Interviewer: This site, on a histidine phosphatase family protein from Balneolaceae, mixes greasy side chains with charged and polar ones. How does a minibinder cover the first kind without stranding the others away from water?

The target is: MPTANAITQTVSMKTIMLLRHAESSHAGPGVKDFDRSLAEKGQQDAPRLGTFIRQANTMPGYIESSPAKRARQTTELLIDTAGIDSAKVHWNKDLYYGGARDYLSVIQHAPEEIDHILLIGHNPLLEETVSIFCNGEGRYTARMPTGALVCIEHPAIKWEQVKAGTARFQWMMIPKILNNLS

The starting binder, of 72 residues, is: MSVFELSSEDFLEALAEFLLKLAKEAEKDPVKFVKEYYIDELTEEDEKRLYEYPVEKWNEVFMKFVNFFVNR

Co-folded model of the target and the binder:
């Protein structure tokens, strides 16, 4: 009789992707920073990031994005090529107006049925957020150019358990690597 | 045919090959590699830190990147 008590260790990893919006144009006279749009290069890079997400099988189930125009444009172009339903996107102005703790709060309050999330926002807040998650506080992390997509992982059972200094940096993809891949 | 038109399996193989190529470029000349892919201009302090970074650590970084996609 085989025993039914074989322990199945299910390692449930929380996957957090952080994307800095694609390259933006310089603000013209009278254009507020919030309303700065993507440059032509950013408009080319954002769809390629979405295709990468699809092809590499690193699809988020939940997206929270800054509503600033350059981040909104990045998000909309990315989800189109990734094939992600726009219903999965949630706009959060604290990712533009707030601080790194607002990025941490979004992560800690992610839906528990989702184990893979994507946040789209701005530097220096994104670099600070990566540093806080992986190193705790005050330690420098990798620079994130525009369009940089960082992946970190956490072995937490629940999102609310994700805390500073407990995540593992996995990789960073950048548009320049994707553009030279072909 | 673009690598982005391949199957996911073939895409991941192409990505892994490209990342291993980048690891070798970073080992050979880390300053040139960083200027090509990440930062157009570096301070003298940045260049010093890049040349002081152990060659074995570049391989570890890229192998971690490759393994995330290939072994999952």

Designer: We can compare variants, each against the best design so far, called the reference. Every structure and binding effect here is inferred by computation, not observed.

Interviewer: Are the binder mutations F4D and K64D harmful or helpful together?

Designer: Neither, by prediction, so the reference stays. In the binder's opening loop, D4 gives up phenylalanine's contact with target L178 but forms a salt bridge with target R48. In helix 4, D64 loses target F169 and Q170. Gains and losses may cancel.

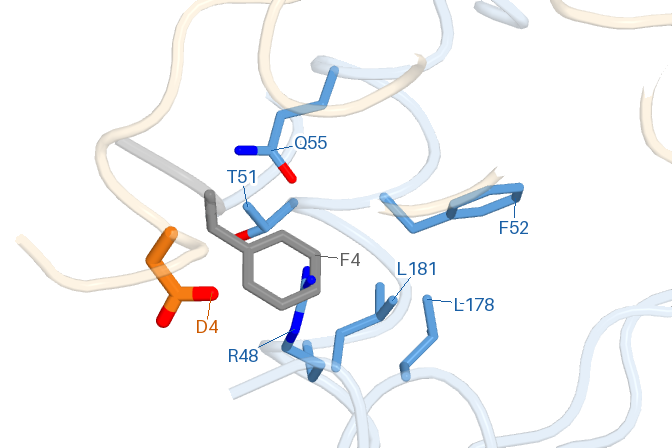
F4D near target R48, T51 and L178, with the old side chain gray, the new one orange and target residues blue. Here and below, any dashes link polar atoms that lie close in one sampled model; the discussion ignores those that don't recur across predictions.

Interviewer: Say what F11N does to the interaction.

Designer: It greatly loosens the predicted interaction. F11, in helix 1, lies against target F52, Q55 and L181. With asparagine the binder has no reliable placement, perhaps because a small amide cannot cover that largely nonpolar patch.

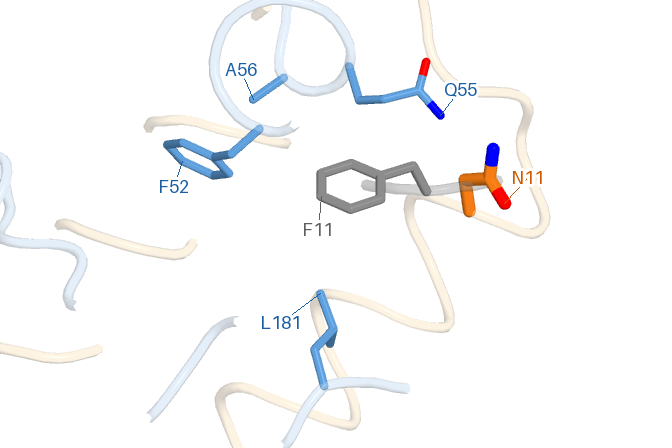
F11N laid onto the reference pose, beside target F52, Q55 and L181.

Interviewer: Does the variant with L22Y and F69N retain less affinity?

Designer: Yes, it is expected to retain less. L22 in helix 1 touches target I177, and F69 in helix 4 covers target F52, A56 and W171. The variant's pose is uncertain, and either mutation could be responsible.

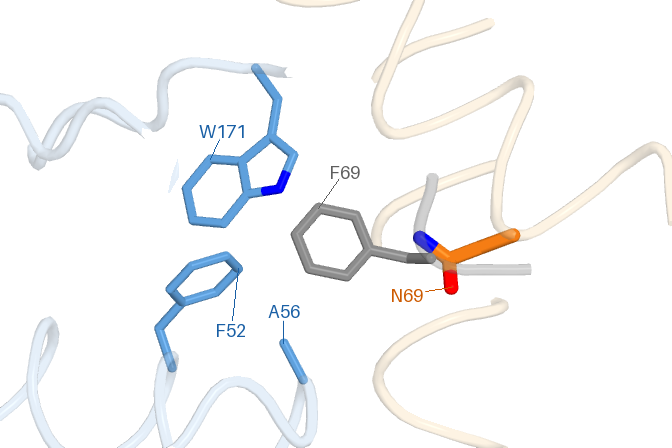
F69N beside target F52, A56 and W171.

Interviewer: Does F4Y leave affinity intact?

Designer: Yes, modelled affinity is intact. Tyrosine keeps the ring against target R48, T51 and L178 and adds a hydrogen bond to the L178 backbone, with no evident benefit.

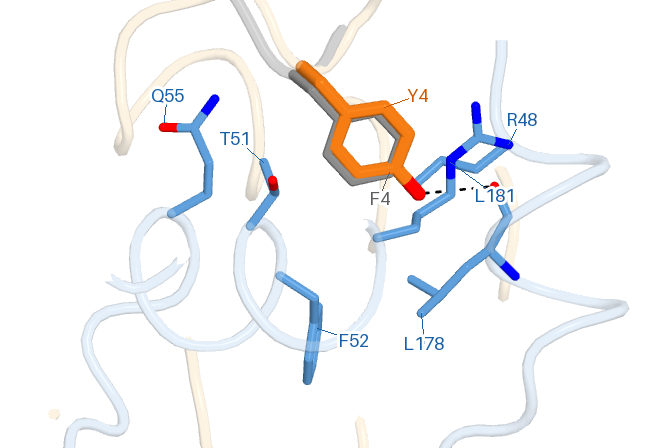
F4Y among target R48, T51 and L178.

Interviewer: Is F18Y with K64Y harmful or helpful?

Designer: Neither, the predictions suggest. Y18 in helix 1 keeps its packing and adds a hydrogen bond to target N180. Y64 trades a bond to the target's F169 backbone for one to Q170. The pose shifts and contacts are lost elsewhere, possibly offsetting any gain.

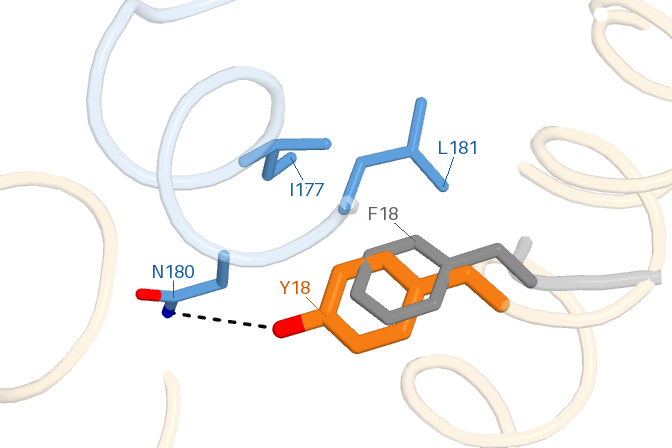
F18Y beside target I177, N180 and L181.

Interviewer: What do L22K and F68Y do to the interaction?

Designer: They loosen it in the model. K22 loses leucine's contact with target I177, an unlikely partner for a charge. Y68, in helix 4, hydrogen-bonds to target E153 but leaves C151. Their effects cannot be separated here.

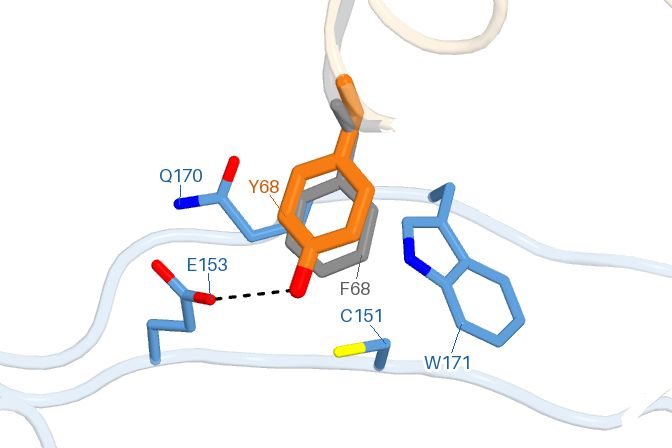
F68Y beside target C151, E153, Q170 and W171.

Interviewer: Does the F11V variant retain less affinity?

Designer: Yes, far less is predicted, and its placement is unreliable. Valine is nonpolar, so greasiness alone seems insufficient. Together with F11N, this suggests that spanning target F52 and L181 takes something of phenylalanine's size and shape.

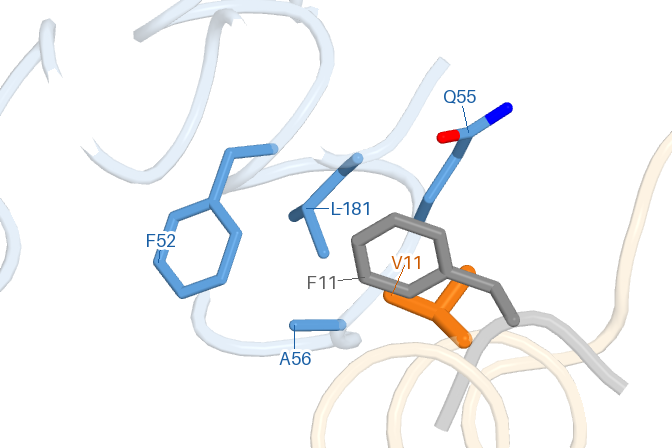
F11V beside target F52, Q55 and L181.

Interviewer: Does Y37E leave affinity intact?

Designer: No, computed affinity drops sharply. Y37, in helix 2, rests on target K176 and I177. Glutamate might in principle pair with that lysine, but no dependable pose emerges, so the ring's packing probably matters more.

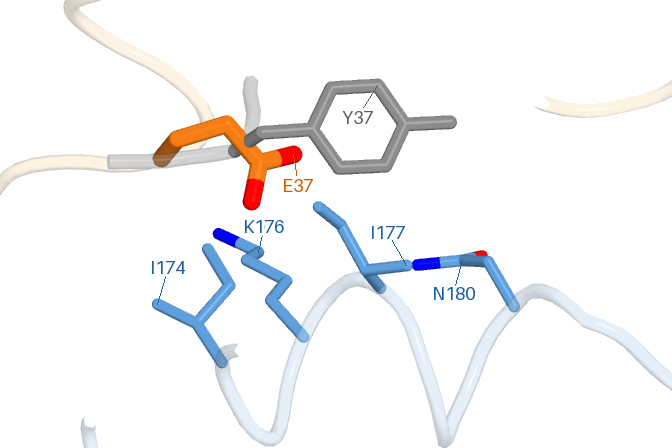
Y37E laid onto the reference pose, near target K176 and I177.

Interviewer: Is E5I with E36T harmful or helpful?

Designer: Harmful, by prediction, with an uncertain pose. E5 in the opening loop only grazes target Q55, and E36 in helix 2 bonds to target K176 through its backbone, which threonine also has. These contacts don't explain the loss.

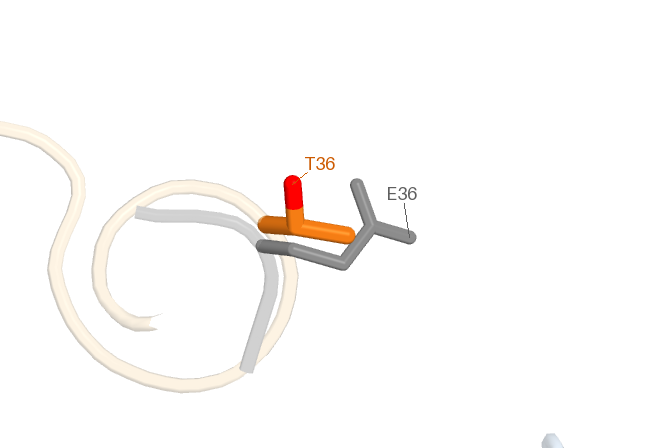
E36T laid onto the reference pose, with no target residue close enough to draw.

Interviewer: Say what D40Q does to the interaction.

Designer: Nothing notable; the modelled interaction holds. D40 in helix 2 has no lasting target contact, whereas glutamine reaches target R143. Meanwhile binder F4 loses target R48. The starting design remains the reference.

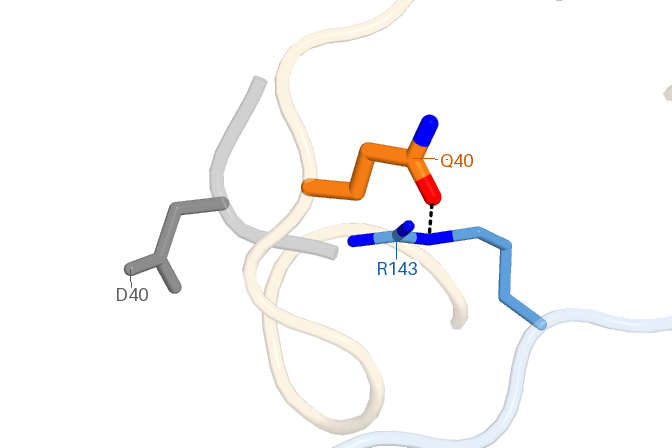
D40Q near target R143, with the old binder laid onto the new pose.

Interviewer: Does the variant with F4W and F65L retain less affinity?

Designer: No, it is predicted to hold more, and it becomes the reference. Tryptophan's larger ring keeps target R48, T51 and L178 and adds F52 and L181. In helix 4, L65 keeps target W171 but loses M172 and M173. The wider coverage at position 4 is a plausible cause, though neither mutation is seen alone.

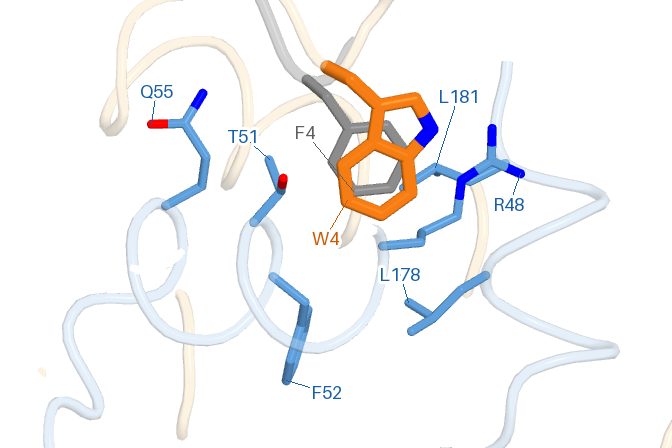
F4W among target R48, T51, F52, L178 and L181.

Interviewer: Does F18I leave affinity intact?

Designer: No, predicted affinity actually increases greatly, and I18 is carried forward. Isoleucine keeps target N180 and L181 but gives up I177. The pose shifts, bringing binder L15 onto target M173 and binder Y37 onto target K176. A smaller side chain may let helix 1 settle in a way that neither phenylalanine nor tyrosine allows.

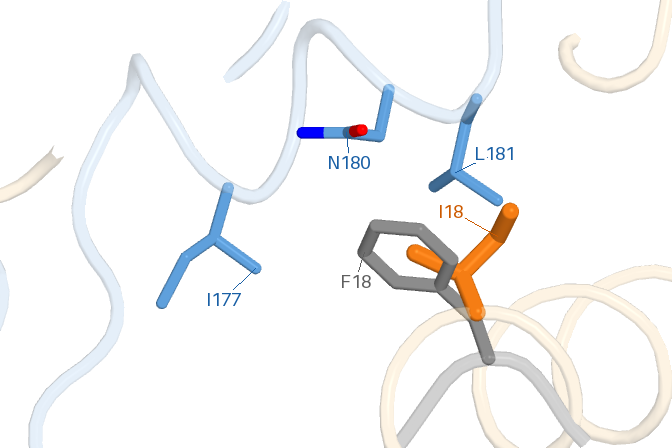
F18I beside target I177, N180 and L181.

Interviewer: Is Y38V harmful or helpful?

Designer: Very harmful, according to the model. Y38 in helix 2 lies on target M172 and I174, while valine exchanges M172 for P145. The pose moves, and binder R49 loses its salt bridge to target E127, as does binder Y53 its hydrogen bond to the target's T141 backbone. The ring may help position that stretch of the binder.

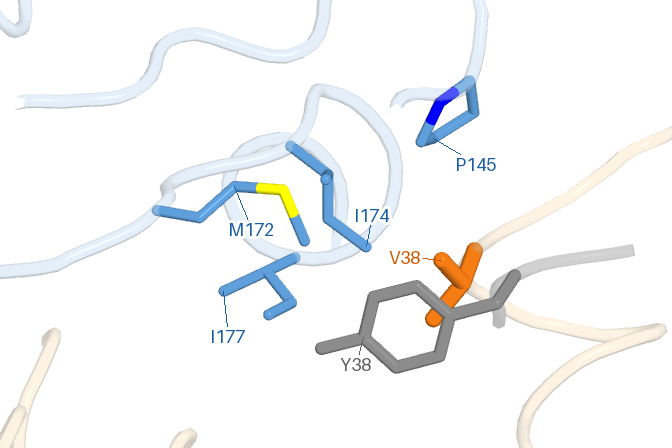
Y38V beside target P145, M172 and I174.

Interviewer: What do W4F and E41F do to the interaction?

Designer: They are expected to loosen it greatly. F4 loses target L178. E41, in helix 2, sits near the like charge of target E23; phenylalanine removes that repulsion but only brushes target E23 and T146. Lost packing or a poorly buried ring could each be costly.

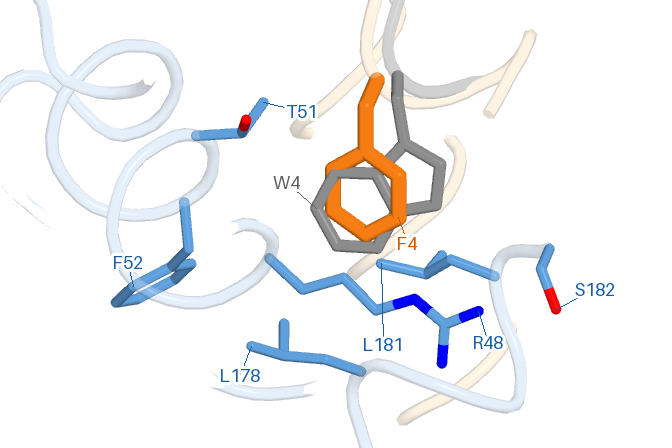
W4F among target R48, T51, L178 and L181.

Interviewer: Does the variant with E41H and F62M retain less affinity?

Designer: Yes, far less by prediction. H41 finds no stable partner, and M62 in helix 4 loses the ring's contact with target I177. Binder R49 and Y53 again lose their bonds. This variant and the previous one both replace E41, but neither isolates it.

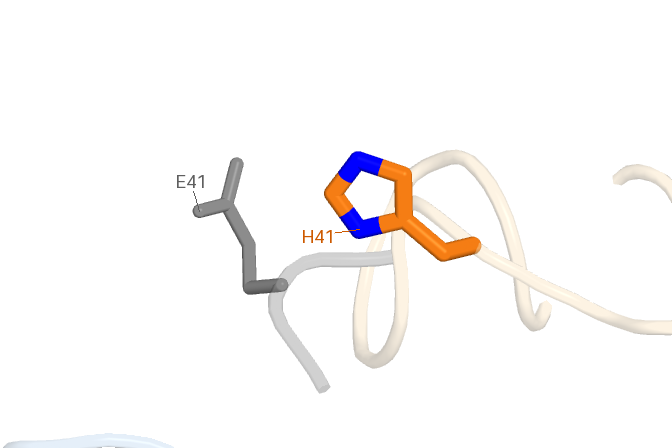
E41H, with the old binder laid onto the new pose and no target residue close enough to draw.

Interviewer: Do E47K and F68Y leave affinity intact?

Designer: No, computed affinity increases, and both join the reference. Position 47, in helix 3, has no persistent target contact before or after, and either ring at 68 rests on target W171. Elsewhere, binder W4 regains target F52, and binder E41 is no longer close to target E23. The local contacts don't explain the gain.

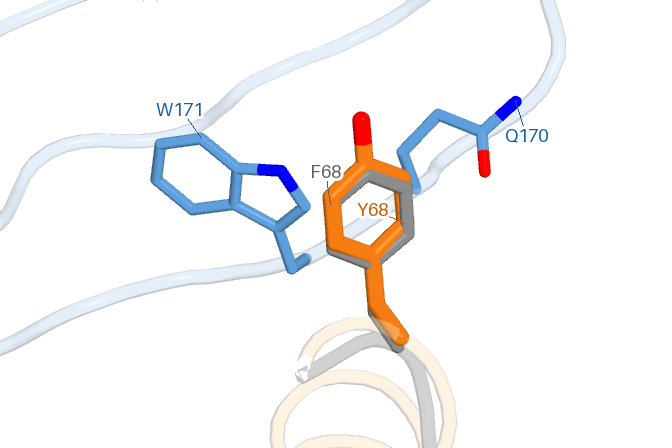
F68Y beside target Q170 and W171.

Interviewer: Is Y68F harmful or helpful?

Designer: Neither, in the prediction, so Y68 stays. Both rings lie on target W171, and the hydroxyl appears dispensable. That points to E47K as the source of the preceding gain, perhaps through an indirect effect of charge.

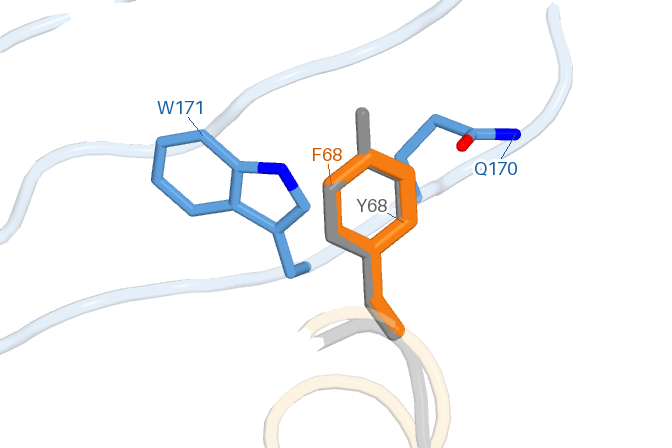
Y68F beside target Q170 and W171.

Interviewer: Which design comes out best overall?

Designer: The one carrying F4W, F18I, E47K, F65L and F68Y. Its predicted binding is far better than the start's, and its interface is modelled with confidence.

Its sequence is: MSVWELSSEDFLEALAEILLKLAKEAEKDPVKFVKEYYIDELTEEDKKRLYEYPVEKWNEVFMKLVNYFVNR

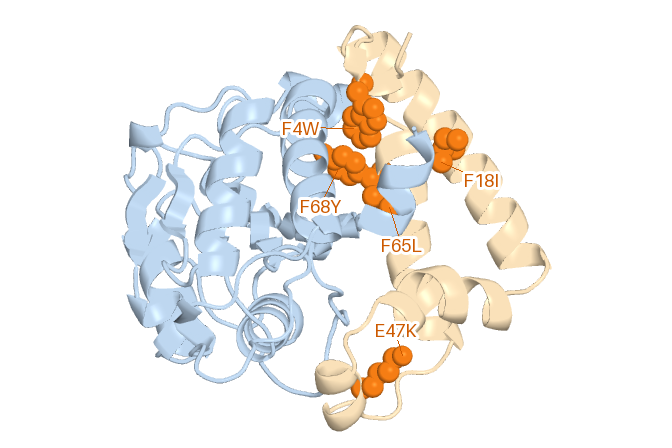
The final complex, with the target pale blue, the binder pale orange and side chains that differ from the start as orange spheres.

Interviewer: What does this target want from a binder?

Designer: The predictions favor large rings at particular binder positions: F11 against target F52 and L181, Y37 against target K176 and I177, and Y38 against target M172 and I174. At binder position 18, beside target N180 and L181, they prefer isoleucine to a ring.

With less certainty, because the mutations come in pairs, they favor binder W4 with L65, nonpolar L22 and F62 against target I177, and F69 against target F52 and W171. Binder position 68 accepts phenylalanine or tyrosine, and lysine seems preferable to glutamate at 47.

They argue against small or ringless polar replacements at binder positions 11, 37 and 38. They also give little reason to add a hydroxyl just for a hydrogen bond, or to assume that removing a nearby like charge will help.